The target is a carrier domain-containing protein from Pseudomonadota, and the sequence here may be just one domain of it. The binding site is a largely acidic surface of helices and loops, with a few hydrophobic side chains among the charges.

Target sequence: MAKITTSDALKMLSEILEEPLEKLTPEVLRDEVDGWDSLGALSLMAELDDRFGIILTAEESREMTRIDDVLQLLRRHDCLTD

The binder is an antibody Fv, which starts as: VH: QVQLQESGPGLVKPSETLSLTCTVSGFSVNARKSHWVRQAPGKGLEWLGVIYRRGRTEYNTPFTSRLTISVDTSKNQFSLKLSSVTAADTAVYYCARTDLVVIFHWGQGTLVTVSS VL: EIVLTQSPDFQSVTPKEKVTITCRASQSVSYYLHWYQQKPDQSPKLLIKHISQLLSGIPSRFSGSGSGTDFTLTINSLEAEDAATYYCQQSLSDPWTFGQGTKLEIK

Backbone model:
């Protein structure tokens, strides 16, 4: 199972959501991220499966409200080194 | 299957604008980000810039004042305009598409020569 | 900008030999280091993504390793068809950058 740093995870989210990396912090709300639309959410689900083997359901994805929710998901699955 | 095809003039005069179009098939142009990369004859690969699926662009530093990348979703195309060209801009130009952070698909490339 | 420096620039190789190409980044690129192969008059082709992930359809004689700033592409038993130019590329930050390339020829 792949492990990455929190900084690497934020870079991954910046690419998926097309939000500049300097604007992404754990407290940023989903509503503040224009790229966290339906395509962004589907891309996130695909990347979590492809890189980490994490199956994020559509319901779980819809329940996420901030960037930190993704980081905590990675932490719960032991995918963060820091 | 995804295919990319570059098109445009093969010869451009110095000081004019180089204009290329990449036609995408098998996938929507605005579903992933799209890149332009070039390669001068006998030289290595040079990343020019990217347009993200939502329209944001990033350009390599030497090109920020001369390069425009744009998308036309109705034609499933994205384009490159490079102004004020010189002989140093003679290269094979590739359009390319990424999955996320990795270029998976390259066009076949088109040679553009800058000469009087 | 992150500069990638490959070594060697050129290498003449006998078939069946092991070939090693290195890529050094001017700063850490974490896992965002990829390898491409380009044969004469062809477009580049992705071989390895994220340091060591071999793409489907790429022969198992190719492998990648490394971390941080130092990376290696290995061809364990060179075939004649492997004569090409190889590029490393980082996607950690814009601008994306390529190494200068390593050209392999058959002796």
């Amino acid at each position: 199972m792949a492990k990455i740093t929190t900084s690497d995870a934020l870079k991954m989210l910046s690419e998926i959501l097309e939000e500049p990396l300097e604007k992404l912090t754990p407290e940023v709300l989903r509503d503040e991220v224009d790229g966290w639309d339906s395509l962004g959410a589907l891309s996130l689900m695909a990347e979590l499966d492809d890189r980490f083997g994490i199956i994020l359901t559509a319901e779980e994805s819809r329940e996420m409200t901030r960037i930190d929710d993704v980081l905590q998901l990675l932490r719960r699955h032991d995918c963060l080194t820091d | 299957q995804v295919q990319l095809q570059e098109s445009g003039p093969g010869l451009v005069k110095p000081s004019e604008t180089l204009s290329l179009t990449c036609t995408v098939s098998g996938f929507s142009v605005n579903a992933r980000k799209s890149h332009w990369v070039r390669q001068a004859p006998g030289k290595g690969l040079e990343w020019l810039g990217v347009i993200y699926r939502r329209g944001r662009t990033e350009y390599n530093t030497p090109f920020t004042s001369r390069l425009t990348i744009s998308v036309d979703t109705s034609k499933n195309q994205f384009s490159l305009k490079l102004s004020s060209v010189t002989a140093a801009d003679t290269a094979v130009y590739y359009c390319a598409r990424t999955d996320l952070v990795v270029i998976f698909h390259w066009g076949q490339g088109t040679l553009v020569t800058v000469s009087s | 900008e992150i500069v990638l420096t490959q070594s060697p620039d050129f290498q003449s190789v006998t078939p069946k030999e092991k070939v090693t190409i290195t890529c050094r980044a001017s700063q850490s690129v974490s896992y965002y280091l990829h390898w491409y192969q380009q044969k004469p008059d062809q477009s580049p082709k992705l071989l390895i993504k994220h340091i060591s992930q071999l793409l489907s359809g790429i022969p198992s004689r190719f492998s990648g390793s490394g971390s941080g700033t130092d990376f290696t592409l290995t061809i364990n038993s060179l075939e004649a068809e492997d004569a090409a130019t190889y590029y490393c590329q980082q996607s950690l930050s814009d601008p994306w950058t390529f190494g200068q390339g390593t050209k392999l020829e058959i002796k």

Binder residues carry the prefix H: (heavy chain) or L: (light chain), and target residues carry none. Numbering is sequential along each chain. Each design is compared with the template, the best design so far. Every structure, and every gain, loss or tie in binding, is a computed estimate rather than a measurement.

## Design 1: L:Trp96→Leu

Does the L:Trp96→Leu variant bind the target more tightly than the starting design does?

Prediction: Yes, more tightly.

Neither side chain at this CDR-L3 position makes a lasting target contact, so the effect is probably indirect. Removing the bulky ring may let CDR-H3 settle differently. H:Leu100 trades Ile16 for Ser43 and Ala46, while H:Val101 trades Glu15 for Glu47. This design becomes the template.

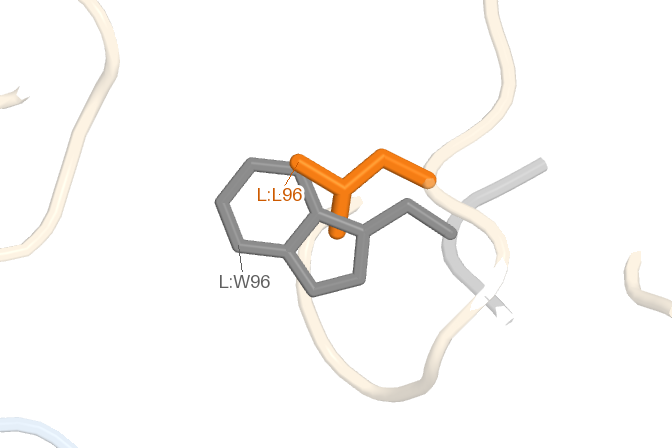
L:Trp96→Leu, with the old side chain gray and the new one orange; target residues, blue in close-ups, are too distant to appear here. Each close-up shows one of several predicted models, with close polar atoms joined by dashes; the description keeps to bonds found in a majority of the models.

## Design 2: L:Tyr31→Asn

Does L:Tyr31→Asn improve affinity for the target?

Prediction: Yes, affinity improves.

In CDR-L1, the tyrosine rests against Ile4 and Asp8 and hydrogen-bonds to the Lys3 backbone. Asparagine bonds to Arg51 instead, while L:Tyr32 gains packing against Asp8 and H:Val101 against Ile16. A smaller residue may let its neighbours sit closer to the target. The substitution is kept.

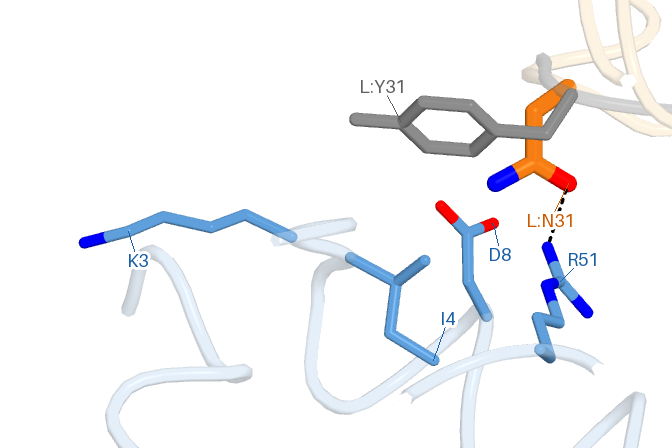
L:Tyr31→Asn with target residues Lys3, Ile4, Asp8 and Arg51.

## Design 3: H:Lys33→Arg

What does H:Lys33→Arg do to binding?

Prediction: Binding is essentially unaltered.

This CDR-H1 lysine forms a salt bridge with Glu15. Arginine's broader charged group bridges both Glu15 and Glu18 and reaches the Glu15 backbone. However, H:Arg53 loses its salt bridge with Glu18, H:Arg54 its backbone hydrogen bond to Glu18, and H:Arg32 its bond to Ser43. The gains and losses appear to cancel, and the template stays.

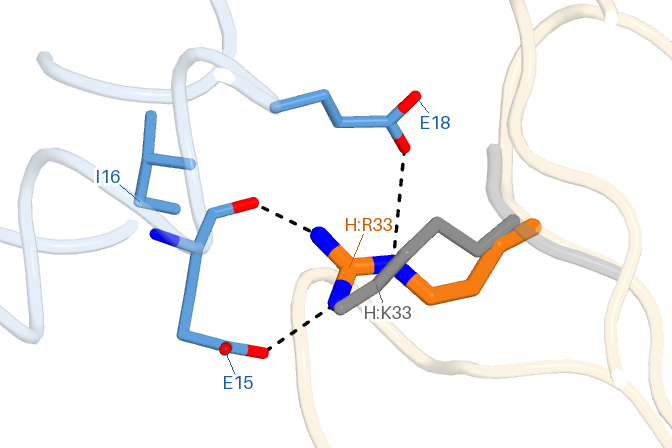
H:Lys33→Arg with target residues Glu15, Ile16 and Glu18.

## Design 4: H:Leu100→Val

True or false: H:Leu100→Val strengthens binding?

Prediction: False; binding is essentially unchanged.

From CDR-H3, leucine lies against Ser43, Ala46 and Glu47 on a target helix. The shorter valine only grazes these and Ile16, and H:Val101 loses its packing with Ile16 and Glu47. The contacts do not explain why this costs so little. Leucine remains.

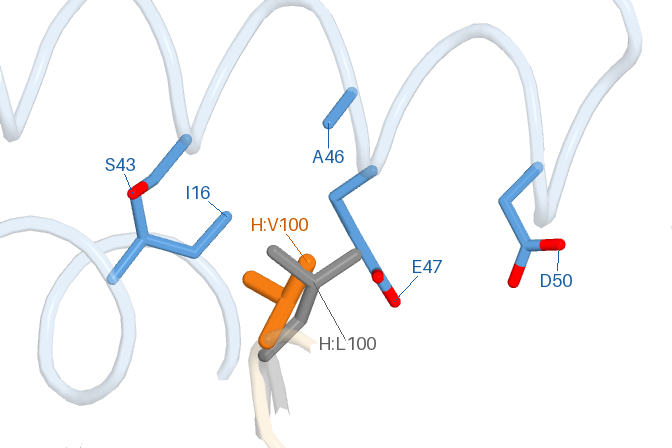
H:Leu100→Val with target residues Ile16, Ser43, Ala46, Glu47 and Asp50.

## Design 5: Substitutions across four loops

Will H:Lys33→Ala, H:Arg54→Tyr, H:Val101→Asn and L:His50→Gln together let the binder engage the target more strongly?

Prediction: No, far less strongly.

In the template, H:Lys33 pairs with Glu15, and H:Arg54 with Asp34 and Asp37. H:Val101 contacts Glu15, Ile16 and Glu47, while L:His50 leans on Arg51. The variant cannot be placed reliably on the target. Removing two positive charges that face acidic residues is a plausible cause, but no single substitution can be blamed. None is kept.

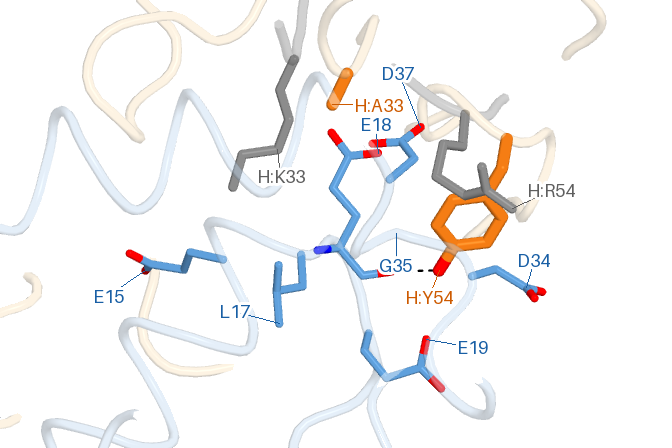
H:Arg54→Tyr and H:Lys33→Ala with target residues including Glu15, Glu18, Asp34 and Asp37.

## Design 6: L:Lys49→Val

Is L:Lys49→Val likely to strengthen binding?

Prediction: No, it probably weakens it greatly.

This framework lysine, just before CDR-L2, forms a salt bridge with Asp50. Valine has neither the charge nor the reach to do so, and the variant has no dependable bound orientation. This suggests that a framework residue can be an important anchor. The template keeps its lysine.

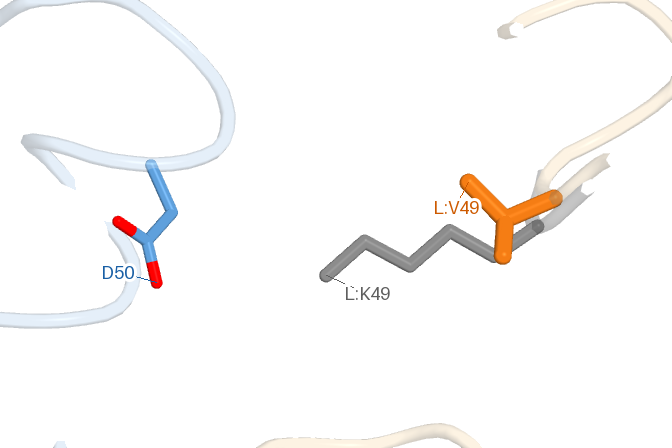
L:Lys49→Val with target residue Asp50.

## Design 7: H:Arg54→Lys

Does the H:Arg54→Lys variant bind more tightly than the template does?

Prediction: Yes, more tightly.

In CDR-H2, arginine forms salt bridges with Asp34 and Asp37, touches Gly35 and bonds to Glu18 through its own backbone. Lysine keeps only the Asp37 bridge and packing against Asp34, and H:Arg53 loses its Glu18 bridge. In exchange, H:Lys33 gains packing and a backbone hydrogen bond with Glu18, and H:Arg56 bonds to the Glu18 backbone. A slimmer positive side chain may help the loops fit around that glutamate. This is the new template.

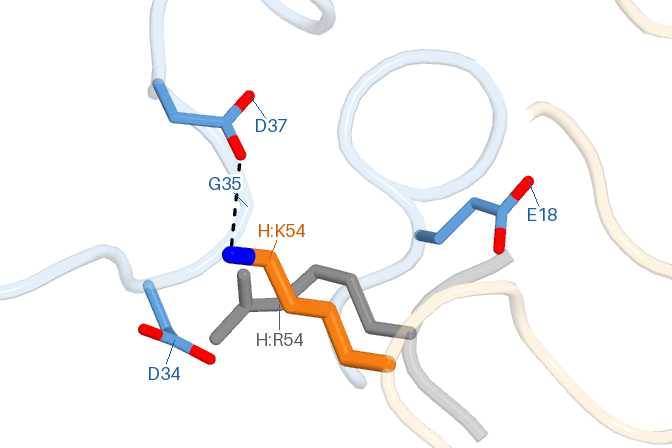
H:Arg54→Lys with target residues Glu18, Asp34, Gly35 and Asp37.

## Design 8: L:Ser30→Lys

Does L:Ser30→Lys improve the binder's affinity?

Prediction: No, affinity drops sharply.

The CDR-L1 serine hydrogen-bonds to Asp8, and lysine turns that contact into a salt bridge with added packing. Elsewhere, though, L:Asn31 loses Arg51, H:Leu100 loses Ile16 and H:Val101 loses Glu47. Making room for the long side chain may shift the binder enough to outweigh the new charge pair. Serine stays.

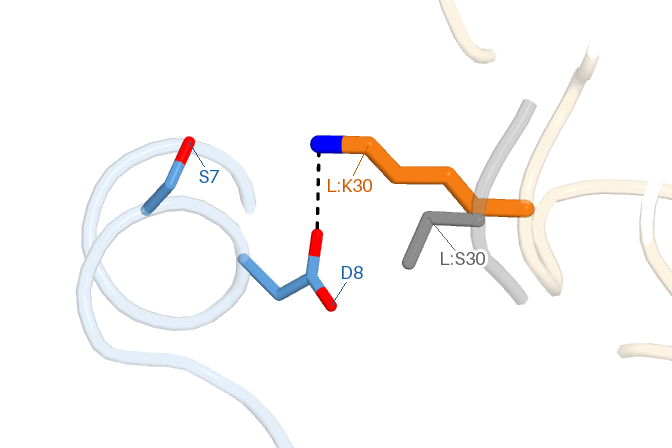
L:Ser30→Lys with target residues Ser7 and Asp8.

## Design 9: H:Tyr52→Arg

How does H:Tyr52→Arg affect binding?

Prediction: Binding is reduced.

Both side chains lie against Glu18 from CDR-H2, but arginine forms no salt bridge with it. H:Lys33 and H:Arg56 lose their hydrogen bonds with Glu18, and H:Lys54 its packing against Asp34. The flat ring may support this already positive cluster better than another charge does. Tyrosine is retained.

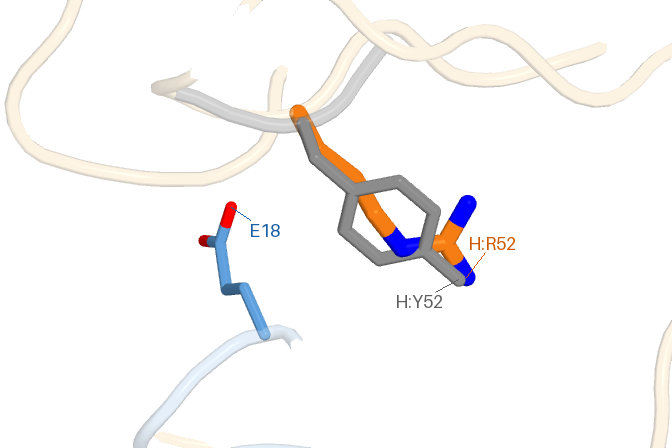
H:Tyr52→Arg with target residue Glu18.

## Design 10: L:Asn31→Trp

True or false: L:Asn31→Trp strengthens binding?

Prediction: False; binding gets weaker.

Tryptophan gives up the hydrogen bond to Arg51 and rests on Ala2 and Ile4. L:His50 picks up a bond to Arg51, but H:Leu100 loses Ile16 and L:Ser91 loses its backbone bond to Lys11. Together with the earlier tyrosine, this suggests that large aromatic rings fit poorly here. The template is unchanged.

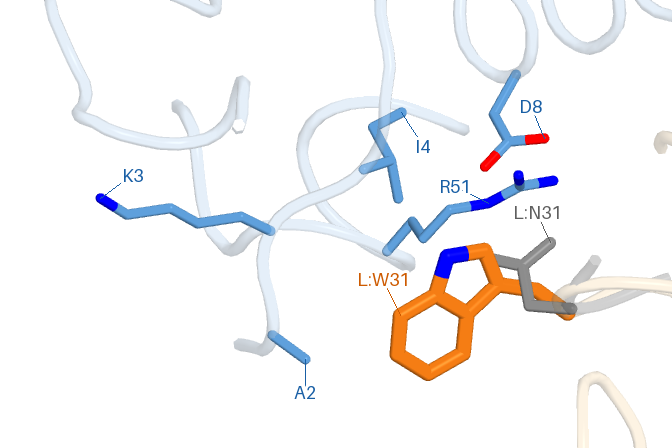
L:Asn31→Trp with target residues Ala2, Lys3, Ile4, Asp8 and Arg51.

## Design 11: L:Gln53→Lys

Will L:Gln53→Lys let the binder engage the target more strongly?

Prediction: No, about as strongly.

The CDR-L2 glutamine only brushes Asp50. Lysine forms a salt bridge with it and bonds to its backbone, while H:Lys54 loses packing against Asp34. Since L:Lys49 already pairs with Asp50, a second positive partner may add little. Glutamine stays.

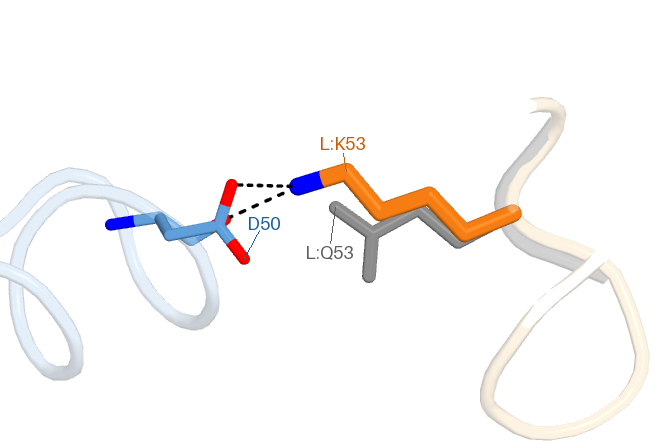
L:Gln53→Lys with target residue Asp50.

## Design 12: H:Lys33→Tyr

Is H:Lys33→Tyr likely to strengthen binding?

Prediction: No, it probably weakens it severely.

Lysine now bridges Glu15 and also contacts Glu18. With a bulky, neutral tyrosine in its place, no convincing complex emerges. Since arginine is tolerated here, the position appears to need a positive charge facing those glutamates. The substitution is dropped.

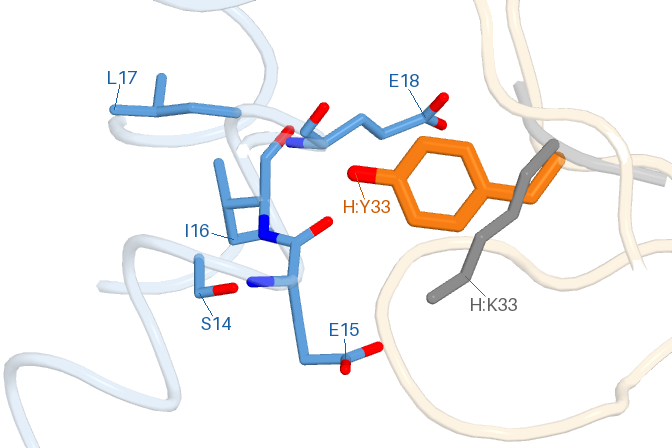
H:Lys33→Tyr laid onto the earlier design's pose, with target residues Ser14 through Glu18.

## Design 13: Substitutions in CDR-H2, L1 and L2

Does a variant with H:Arg53→Thr, L:Ser30→Ala, L:Tyr32→Phe and L:His50→Tyr bind more tightly than the template does?

Prediction: No, far less tightly.

Threonine removes the charge that H:Arg53 offers Asp37, along with a long side chain that reaches Glu18, Gly35 and Leu39. Alanine and phenylalanine strip hydroxyls from residues that hydrogen-bond to Asp8 and, for L:Tyr32, the Met12 backbone. Tyrosine enlarges the ring beside Arg51. The variant's placement is too uncertain to read new contacts, and the four effects cannot be separated. The template stands.

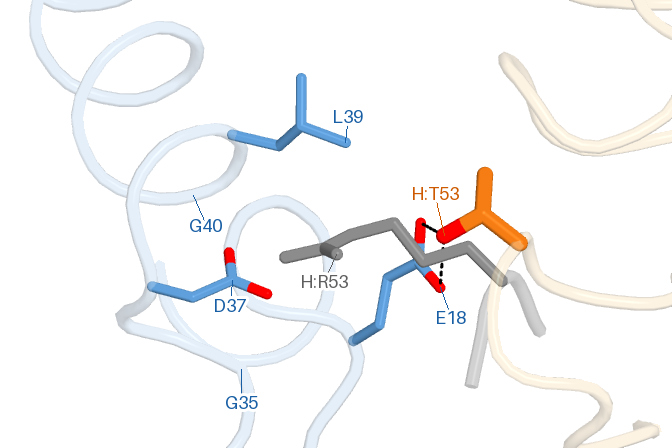
H:Arg53→Thr with target residues Glu18, Gly35, Asp37, Leu39 and Gly40.

## Design 14: L:Ser91→Thr

Does L:Ser91→Thr improve affinity?

Prediction: No, affinity is steady.

This CDR-L3 serine bonds to Lys11 through its backbone. Threonine, larger by a methyl group, makes only glancing contact with Lys11 and Glu15. The rest of the interface holds, so the bond may contribute little here. Serine remains in the template.

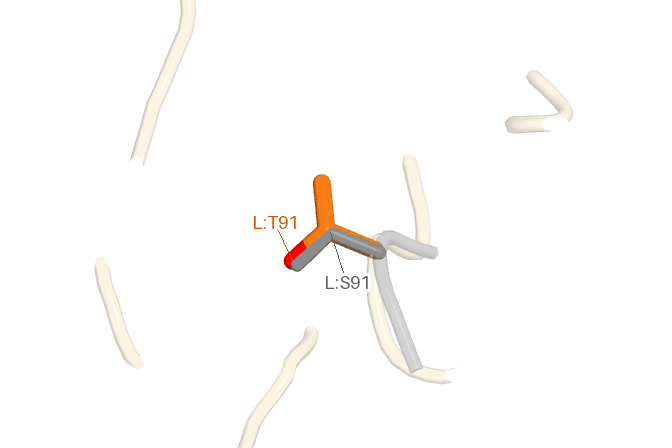
L:Ser91→Thr, with no target residue close enough to be drawn.

## Design 15: Substitutions in CDR-H1, L1 and L3

What do H:Ala31→Ile, H:Arg32→Asn, L:Ser30→His and L:Leu92→Ala together do to binding?

Prediction: Binding is greatly reduced.

Isoleucine, like alanine, hardly reaches Leu39, and histidine keeps serine's bond to Asp8 while adding packing. Asparagine loses arginine's Glu18 salt bridge and its bond to the Ile16 backbone, and L:Ala92 loses the backbone bond to Lys11. H:Lys33 also lets go of Glu18, and H:Arg53 of Leu39. The thinner network around Glu18 may matter, though no substitution is isolated. All are set aside.

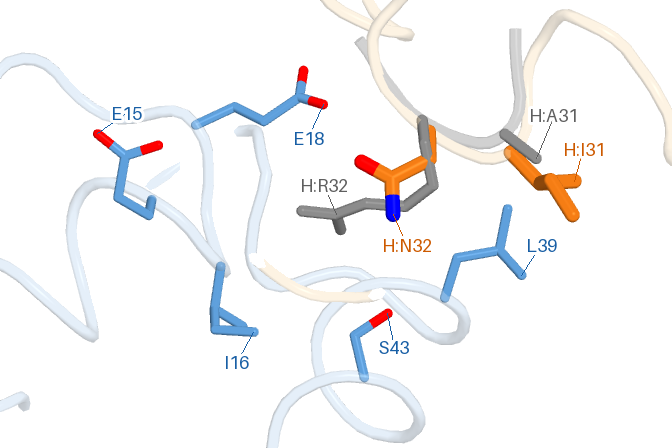
H:Arg32→Asn and H:Ala31→Ile with target residues Glu15, Ile16, Glu18, Leu39 and Ser43.

## Design 16: L:Tyr32→Trp

True or false: L:Tyr32→Trp strengthens binding?

Prediction: True, binding improves.

The CDR-L1 tyrosine sits against Asp8 and Lys11 and bonds to the backbones of Asp8 and Met12. Tryptophan gives up those bonds and spreads across Lys11, Met12 and Glu15. Its larger ring probably covers the methionine and the nonpolar stems of the charged residues more fully. This design becomes the template.

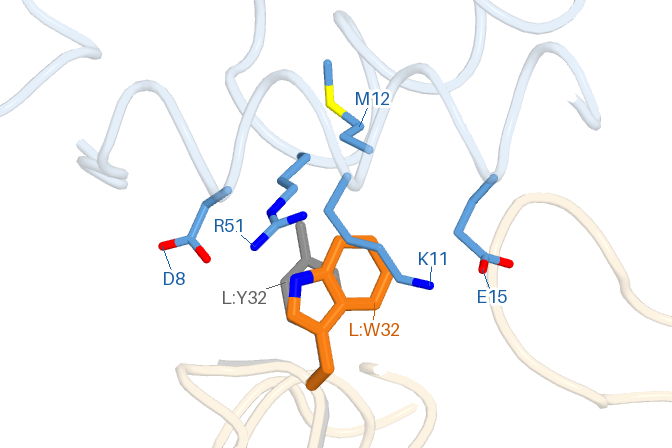
L:Tyr32→Trp with target residues Asp8, Lys11, Met12, Glu15 and Arg51.

## Design 17: Substitutions in CDR-H1, H3, L1 and L3

Will H:Lys33→Arg, H:Val101→Thr, L:Asn31→Ile and L:Ser91→Thr together let the binder engage the target more strongly?

Prediction: Yes, more strongly.

H:Arg33 keeps lysine's contacts and adds a bond to the Glu15 backbone and a Glu18 salt bridge, while H:Arg32 loses its own Glu18 bridge. H:Thr101 retains Glu15 and Ile16 but not Glu47. L:Ile31 trades the Arg51 bond for packing against Asp8, and L:Thr91 keeps the backbone bond to Lys11. L:Trp32 also gains contact with Asp8, and L:Gln53 bonds to Asp50.

H:Lys33→Arg and L:Ser91→Thr are each neutral on earlier templates, so the gain may come from the other two substitutions or from the combination. All four are kept.

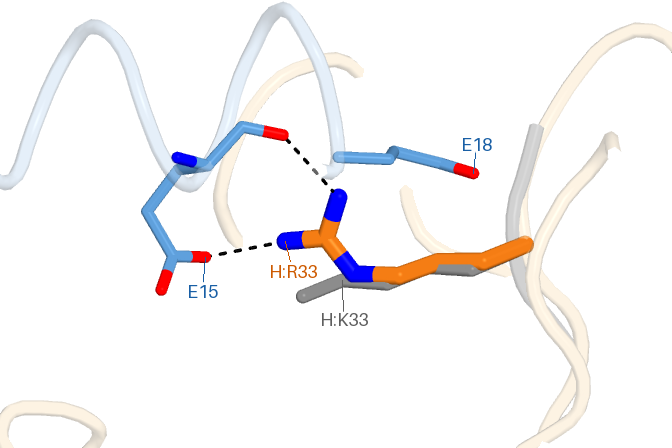
H:Lys33→Arg with target residues Glu15 and Glu18.

## What this target wants

Design 17 is the best overall, with far stronger predicted binding than the start. It carries H:Lys33→Arg, H:Arg54→Lys, H:Val101→Thr, L:Tyr31→Ile, L:Tyr32→Trp, L:Ser91→Thr and L:Trp96→Leu.

Its sequence is: VH: QVQLQESGPGLVKPSETLSLTCTVSGFSVNARRSHWVRQAPGKGLEWLGVIYRKGRTEYNTPFTSRLTISVDTSKNQFSLKLSSVTAADTAVYYCARTDLTVIFHWGQGTLVTVSS VL: EIVLTQSPDFQSVTPKEKVTITCRASQSVSIWLHWYQQKPDQSPKLLIKHISQLLSGIPSRFSGSGSGTDFTLTINSLEAEDAATYYCQQTLSDPLTFGQGTKLEIK

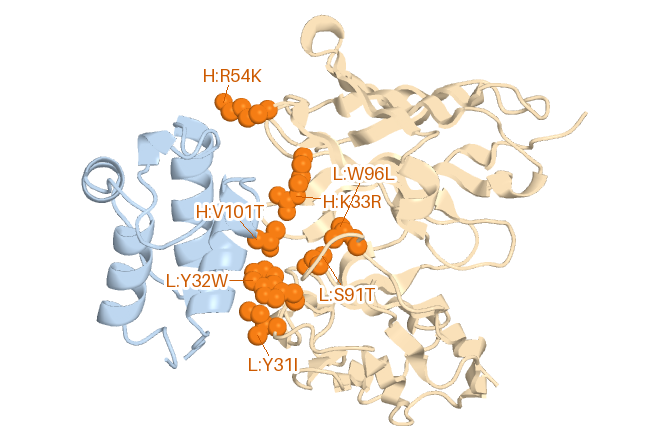
The whole final complex, with the target pale blue, the binder pale orange and side chains that differ from the start as orange spheres.

The predictions favor positive charges at specific places: lysine or arginine at H:33 facing Glu15 and Glu18, H:Arg53 and preferably lysine at H:54 facing Asp37, and the framework's L:Lys49 facing Asp50. H:Tyr52 and H:Arg56 complete the cluster around Glu18.

Along the helices, they favor tryptophan at L:32 over Lys11 and Met12, a small hydrogen-bonding serine at L:30 beside Asp8, and a nonaromatic residue at L:31. Medium-sized, uncharged side chains at H:100 and H:101 cover Ile16 and its surroundings. L:His50 meets Arg51, and the backbones of L:91 and L:92 hold Lys11. Behind the interface, leucine is preferred to tryptophan at L:96.

The predictions argue against removing the charge at H:33 or L:49, placing a large ring at L:31, or adding positive charge simply because the target is acidic. Extra charge is predicted to be neutral at L:53 and harmful at H:52 and L:30, so each new contact is worth weighing against those it displaces.